Mutations in a nanobody designed against a plant LYR motif protein

The target is an LYR motif-containing protein from seed plants, possibly a single domain of it. The site is mostly helical, with exposed hydrophobic patches lying beside acidic side chains.

Target sequence: MVKGLVWATAEDLARNRPAILSLYRQILRCLNSPKLPLTLAARLAKKGEARAIFLLASEERSLHNIADLMDAGEYTISLLQKGEVP

Starting nanobody, 124 residues: QVQLVESGGGLVQAGGSLKVSCAASGRTDSIIRMAWFRQAPGKEREFVSGINSAGFIRYADSVKGRFTISRDNTKNTVSLQMDSLKPEDTAVYYCAAKDKANALKYGEEAFAYWGQGTQVTVSS

Backbone model:
């Protein structure tokens, strides 16, 4: 067990689920923006990538790691809002 | 830049309650996460609680169930309601903020902005 990690309980995950899902939905909404220089195929591929990341994150038991993933998600949203694709 | 100012510290008896607040000013639109840390005399600074812009909340095991972090209506203030206080909660409480420029950095080192701290003292 890595020093400093705190394992999430079911209650911890349930409390934070709305925030996690809200971030996921915001990323998908940003990927639908017509301002992005993406073909339909590339857009679908990026949506699939986002879904896979959030599915993997749903199995994460460290709230510390989940917080870091959400920070990366916030960074990604800021790039997408500028018309940049990570 | 971002400035963080803590308030609400003080002296309280064990079992009592206290609320500390952190007001952020400046270019606050770049903040992605805010957190409370504390440092008791002779000890290393430790994480207490955090909340990000999406409302994701964490607590240290030692305070879970007793402390509640929240954002108020202004969005630029984060508060920590501390109930059932114990003498071991005595510390200087620091507010810290993580900038989106540091989004991919980890740990305490990723928090770019720190307040000067507010003293919380719990007497028996």
């Amino acid at each position: 067990m890595v020093k400093g990690l705190v394992w999430a309980t079911a209650e911890d995950l349930a409390r934070n689920r709305p925030a996690i899902l809200s971030l996921y939905r915001q990323i998908l909404r940003c990927l639908n923006s017509p301002k992005l220089p993406l073909t339909l195929a590339a857009r679908l591929a990026k949506k699939g990538e986002a879904r896979a990341i959030f599915l993997l994150a749903s199995e994460e038991r460290s709230l510390h790691n989940i917080a870091d993933l959400m920070d990366a998600g916030e960074y990604t949203i800021s790039l997408l809002q500028k018309g940049e694709v990570p | 830049q971002v400035q963080l100012v803590e308030s609400g510290g003080g002296l309280v008896q064990a079992g009592g309650s206290l609320k500390v607040s952190c007001a952020a000013s400046g270019r606050t639109d770049s903040i992605i996460r805010m957190a409370w840390f504390r440092q008791a005399p002779g000890k290393e600074r430790e994480f207490v609680s955090g909340i990000n812009s999406a409302g994701f909340i964490r607590y240290a095991d030692s305070v879970k169930g007793r402390f509640t972090i929240s954002r108020d209506n202004t969005k630029n203030t984060v508060s920590l309601q501390m109930d059932s206080l114990k003498p071991e909660d005595t510390a200087v409480y620091y507010c810290a903020a993580k900038d989106k420029a540091n989004a991919l950095k980890y740990g305490e080192e990723a928090f770019a902005y720190w307040g000067q701290g507010t003293q919380v003292t719990v007497s028996s």

Numbering runs sequentially along each chain and follows no antibody scheme. The site brings together two helical stretches of the target, Asp12 to Gln26 and Leu63 to Ser78. The nanobody's CDR2 spans both, while CDR1 and CDR3 meet the second. All structures and binding effects here are computed, and none is measured. Each candidate mutates the binder and is compared with the parent sequence, the best design up to that point.

1. K98R, in CDR3, has a strongly negative predicted effect. Binder Lys98 lies against target Asp71 and forms a salt bridge with it, whereas the arginine candidate yields no reliable model of the complex. Arginine keeps the charge, so its longer, broader side chain may be the difficulty.

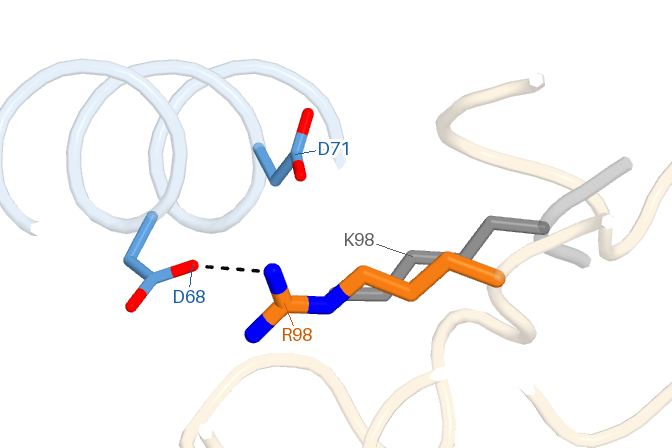
K98R near target Asp68 and Asp71, with the old side chain in gray, the new one in orange and target residues in blue. The close-ups each come from a single predicted structure, whose polar contacts are dashed; a bond that most other predictions lack is treated as absent in the text.

2. K98Y, at the same position, is predicted to be very harmful. Tyrosine replaces a flexible cation with a neutral ring that cannot form the salt bridge to target Asp71. The complex cannot be modelled with confidence, leaving no new contacts to inspect.

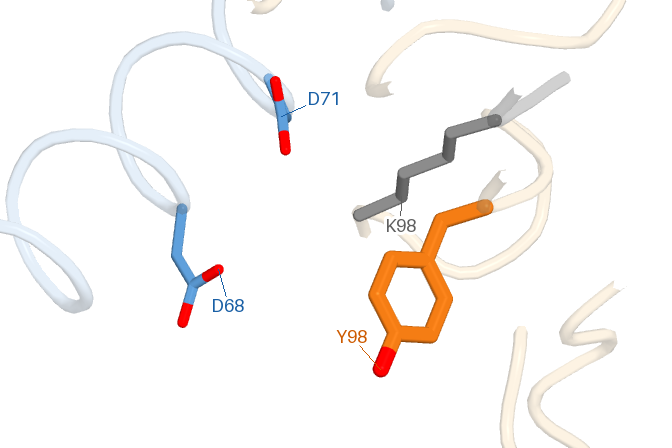
K98Y beside target Asp68 and Asp71.

3. With Y106S, in CDR3, computed binding goes up. Binder Tyr106 rests against target Asp68, while serine forms hydrogen bonds to both Asp68 and His64. This polar spot seems better served by direct polar bonds than by an aromatic ring. Y106S joins the parent sequence.

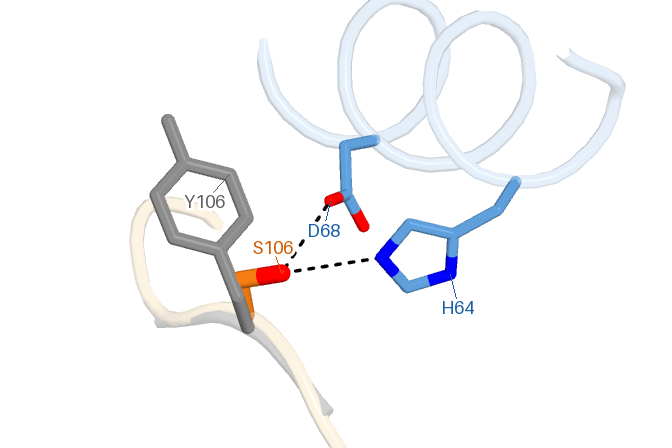
Y106S with target His64 and Asp68.

4. R33F, in CDR1, is computed to be highly unfavorable. Binder Arg33 forms salt bridges with target Asp68 and Asp71, and with phenylalanine no dependable binding arrangement emerges. A hydrophobic ring would plausibly leave these carboxylates without their charged partner.

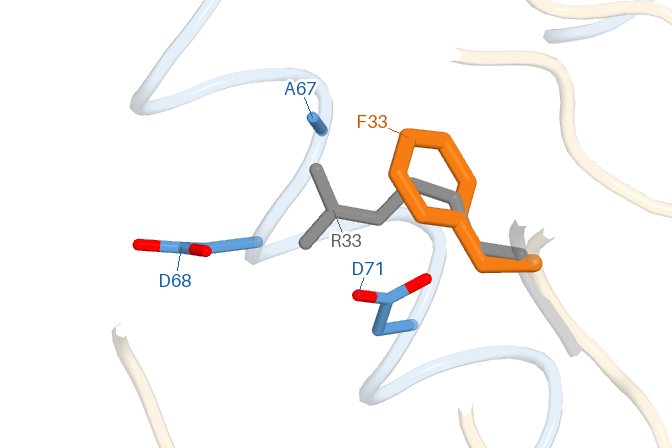
R33F near target Ala67, Asp68 and Asp71.

5. K98H, in CDR3, sends computed binding sharply down. The lysine's salt bridge to target Asp71 is removed, and the nanobody's placement becomes uncertain. Histidine is shorter and mostly uncharged at neutral pH, which probably makes it a poor substitute.

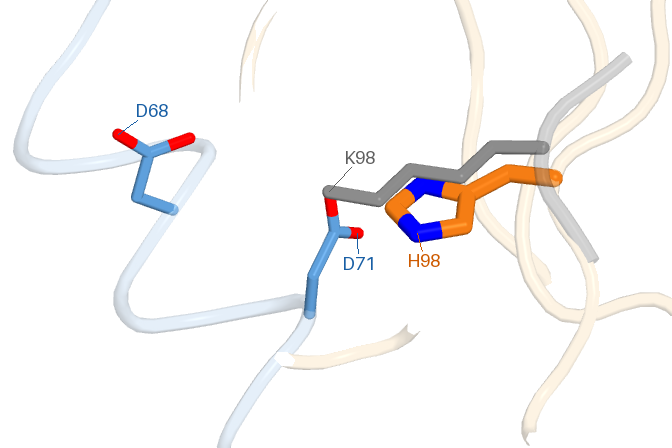
K98H alongside target Asp68 and Asp71.

6. For F56L, in CDR2, the predicted effect is strongly negative. Binder Phe56 nestles between the helical stretches, among target Asn16, Ile20, Leu63, Ile66, Ala67 and Met70. Leucine gives no trustworthy complex, suggesting that hydrophobicity alone is insufficient and that the ring's size and flat shape matter.

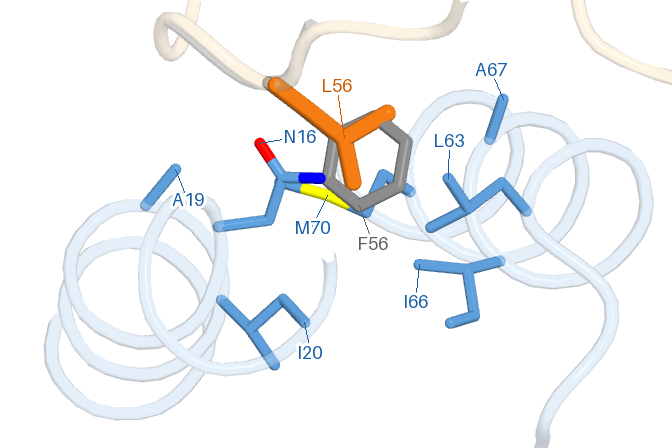
F56L among target Asn16, Ile20, Leu63, Ile66, Ala67 and Met70.

7. I57Q, in CDR2, is predicted to be harmless, with no clear gain. Isoleucine and glutamine both make a backbone hydrogen bond to target Asn16, a contact that need not depend on the binder's side chain. The parent sequence keeps Ile57.

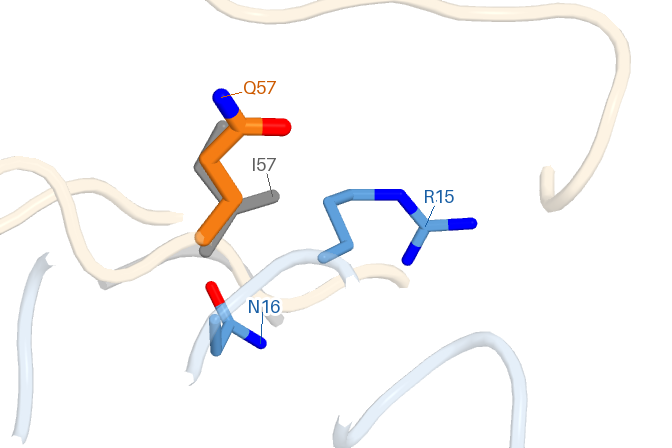
I57Q next to target Arg15 and Asn16.

8. F56Y, in CDR2, is computed to be unfavorable. Tyrosine retains most of the phenylalanine's contacts but exchanges packing against target Leu63 for a hydrogen bond to that residue's backbone. Binder Ser106 also loses its bond to target His64. The new hydrogen bond apparently does not repay the cost of fitting a hydroxyl into this largely nonpolar pocket.

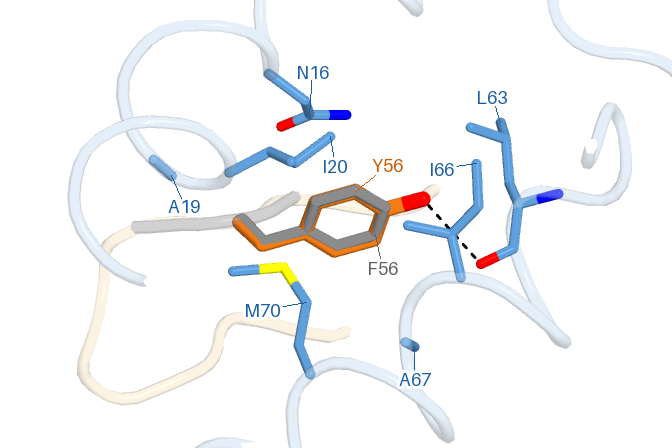
F56Y with target Leu63 and nearby Asn16, Ile20, Ile66, Ala67 and Met70.

9. Computed binding goes down with R33V, in CDR1. Valine only grazes target Asp71, and the salt bridges to Asp68 and Asp71 disappear. Elsewhere, binder Arg58 gains contact with target Ala67 and trades packing against His64 for a hydrogen bond. Binder Ala54 leaves target Ala19, and binder Ser106 loses its bond to His64. As with phenylalanine, the missing charge is the likely cause.

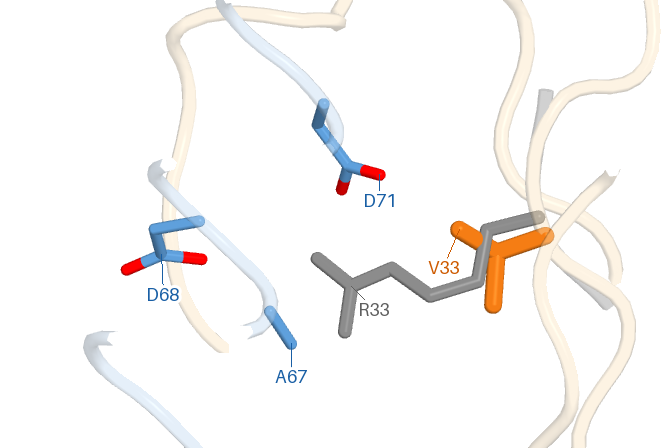
R33V facing target Ala67, Asp68 and Asp71.

10. S106R, in CDR3, has an essentially neutral predicted effect. Serine's hydrogen bonds to target His64 and Asp68 give way to an arginine that lies along Asp68 and forms a salt bridge. Either polar partner seems to suit this aspartate, so small size is apparently not required. Ser106 stays.

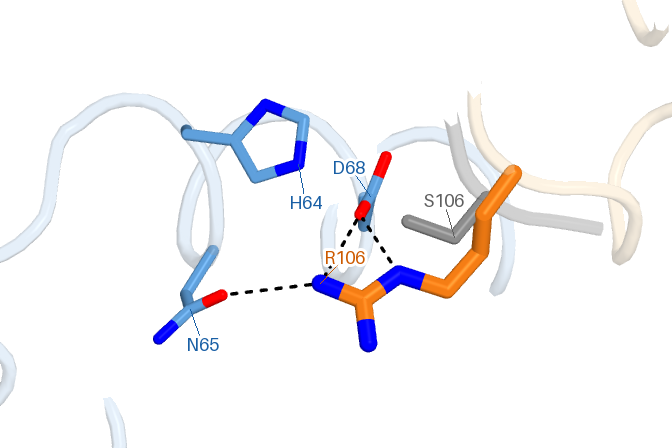
S106R near target His64, Asn65 and Asp68.

11. K98R, now in the parent sequence carrying Ser106, is predicted to be harmful, though less severely than before. Arginine keeps the lysine's contacts with target Asp71 and adds a salt bridge to Asp68, while binder Ala103 gains contact with Asp71. However, binder Ser106 loses its hydrogen bonds to target His64 and Asp68. The larger cation may compete for Asp68, so an extra salt bridge need not be a net gain.

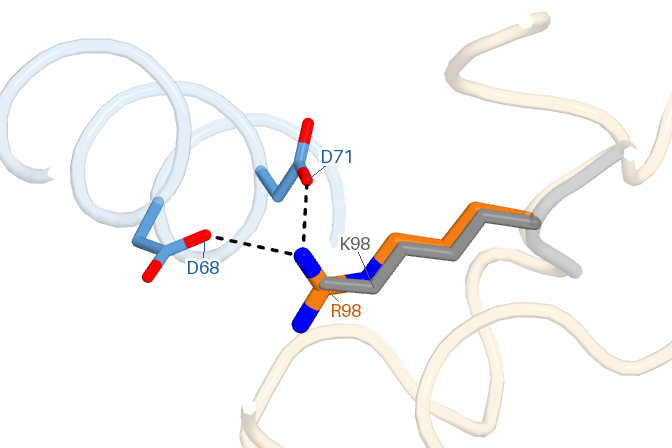
K98R shown with target Asp68 and Asp71.

12. The predicted effect of K100L, in CDR3, is positive. Binder Lys100 only brushes target Tyr75, whereas leucine settles against Glu74, although binder Ala103 loses contact with Tyr75. The lysine makes no salt bridge here, and leucine may offer a better fit to the nonpolar stem of the glutamate. K100L is carried forward.

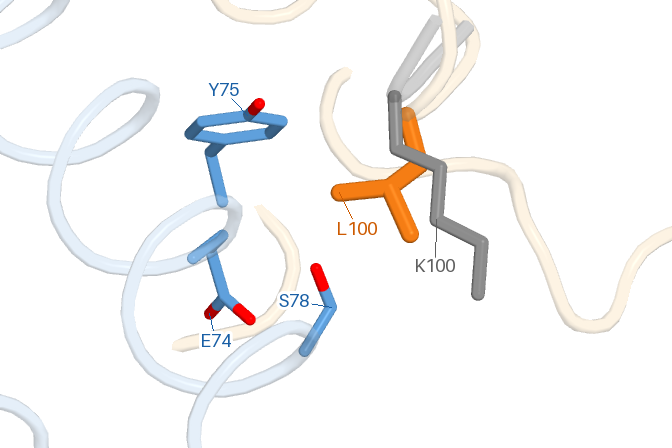
K100L near target Glu74, Tyr75 and Ser78.

13. F56H, in CDR2, is computed to be very unfavorable. No convincing complex is obtained once phenylalanine leaves the pocket lined by target Ile20, Leu63, Ile66 and Met70. Histidine is aromatic but smaller and more polar. Together with leucine and tyrosine, it suggests that the pocket selects for both shape and nonpolar character.

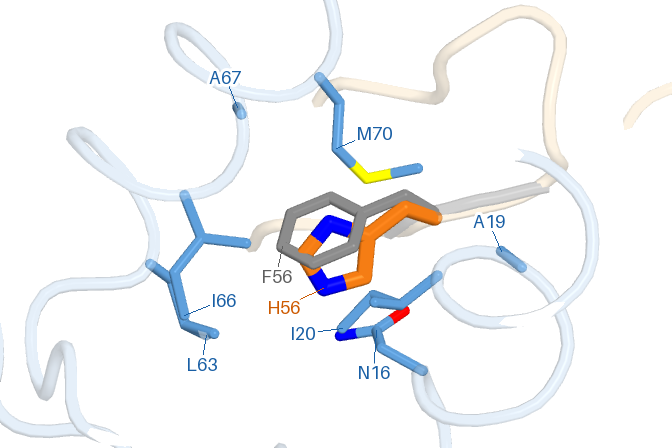
F56H laid onto the parent's pose, amid target Asn16, Ile20, Leu63, Ile66, Ala67 and Met70.

14. A54Y, in CDR2, is predicted to be helpful. Binder Ala54 reaches only target Ala19, while tyrosine keeps that contact and extends to Ser22, Leu23 and Glu74. The ring appears to cover surface across both helical stretches that a methyl group leaves open. A54Y enters the parent sequence.

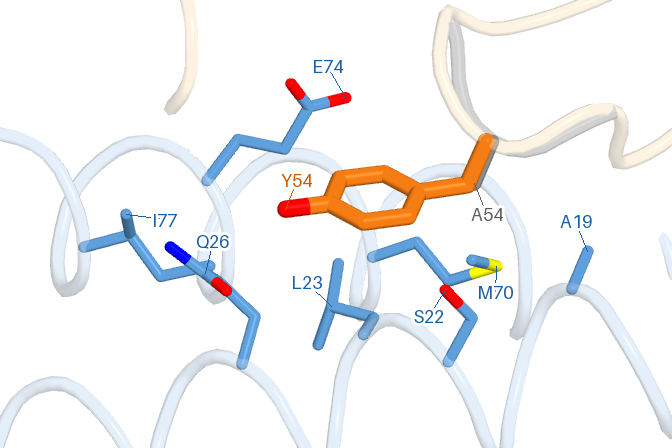
A54Y with target Ala19, Ser22, Leu23 and Glu74.

15. I57K, in CDR2, leaves computed binding about level. The backbone hydrogen bond to target Asn16 persists, and lysine adds no contact. As with glutamine, the side chain seems to matter little, and Ile57 is retained.

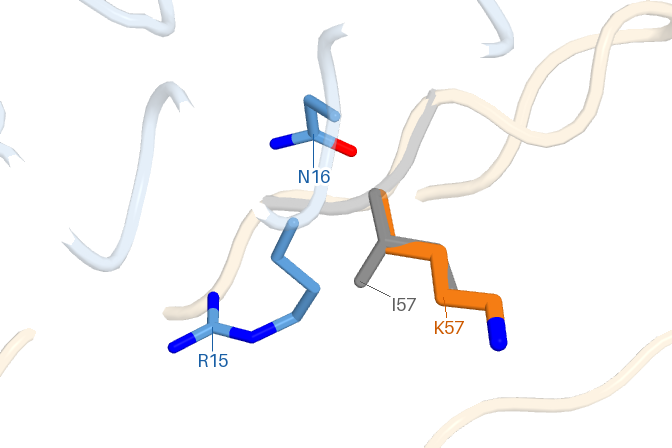
I57K beside target Arg15 and Asn16.

16. Y54T, in CDR2, has a negative predicted effect. Threonine touches target Ala19 and forms a hydrogen bond to its backbone, but gives up the tyrosine's contacts with Ser22, Leu23 and Glu74. Binder Arg33 also loses contact with target Ala67. The local polar bond seems worth less than the ring's broad coverage.

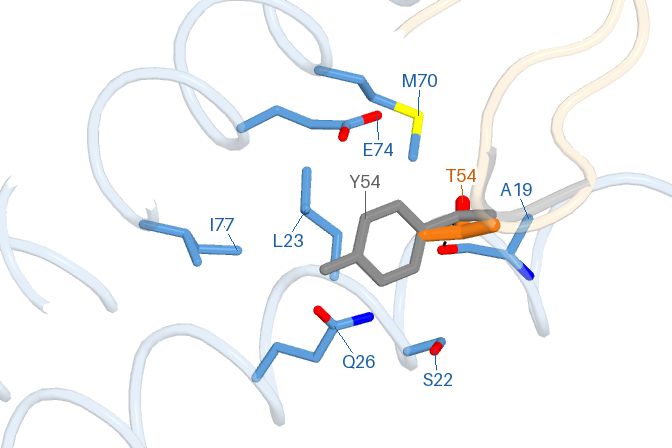
Y54T near target Ala19, Ser22, Leu23 and Glu74.

17. With Y54S, in CDR2, computed binding goes down. Of the tyrosine's contacts, serine keeps only target Ala19, and binder Arg33 again loses target Ala67. Alanine, threonine and serine all fall short of tyrosine, which points to the ring's reach as the useful feature.

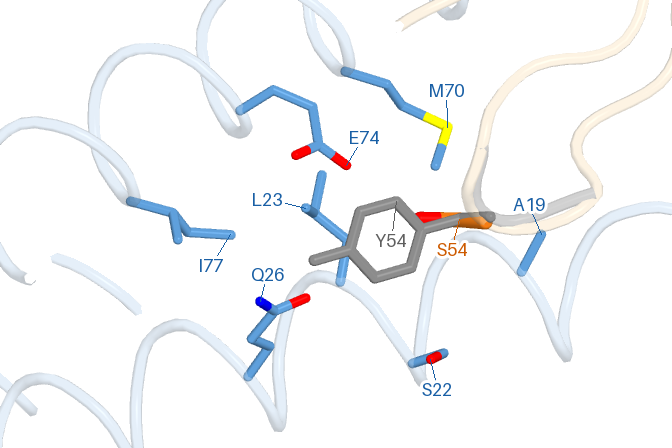
Y54S facing target Ala19, Ser22, Leu23 and Glu74.

The best design overall is candidate 14, which combines Y106S, K100L and A54Y. Its predicted binding is far better than that of the starting nanobody, and its interface is modelled with confidence.

Final sequence: QVQLVESGGGLVQAGGSLKVSCAASGRTDSIIRMAWFRQAPGKEREFVSGINSYGFIRYADSVKGRFTISRDNTKNTVSLQMDSLKPEDTAVYYCAAKDLANALKSGEEAFAYWGQGTQVTVSS

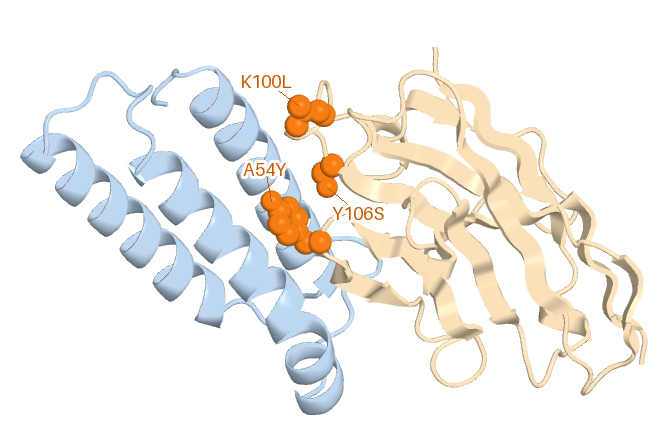
The final complex, with the target in pale blue, the binder in pale orange and the side chains changed by A54Y, K100L and Y106S as orange spheres.

Against this target, the predictions favor aromatic side chains between the helices and positive charge opposite the aspartates. Binder position 56 does best with phenylalanine, in the pocket formed by target Asn16, Ile20, Leu63, Ile66, Ala67 and Met70. Position 54 benefits from a large ring, here tyrosine, spanning target Ala19, Ser22, Leu23 and Glu74. Binder Arg33 pairs with target Asp68 and Asp71, and binder Lys98 with Asp71.

Around these anchors, the predictions favor leucine at binder position 100 against target Glu74, and serine or arginine at 106 as a polar partner for Asp68. In the final model, Ser106 bonds to Asp68 but no longer to His64. Position 57 contributes through its backbone and tolerates isoleucine, glutamine or lysine. Other contacts, such as binder Ser53 with target Glu74 and binder Leu104 with target Ala72 and Tyr75, are present but not tested by mutation.

The changes to avoid, according to the predictions, are nonpolar residues at binder position 33, small residues at 54, leucine or polar rings at 56, and histidine, tyrosine or even the like-charged arginine at 98.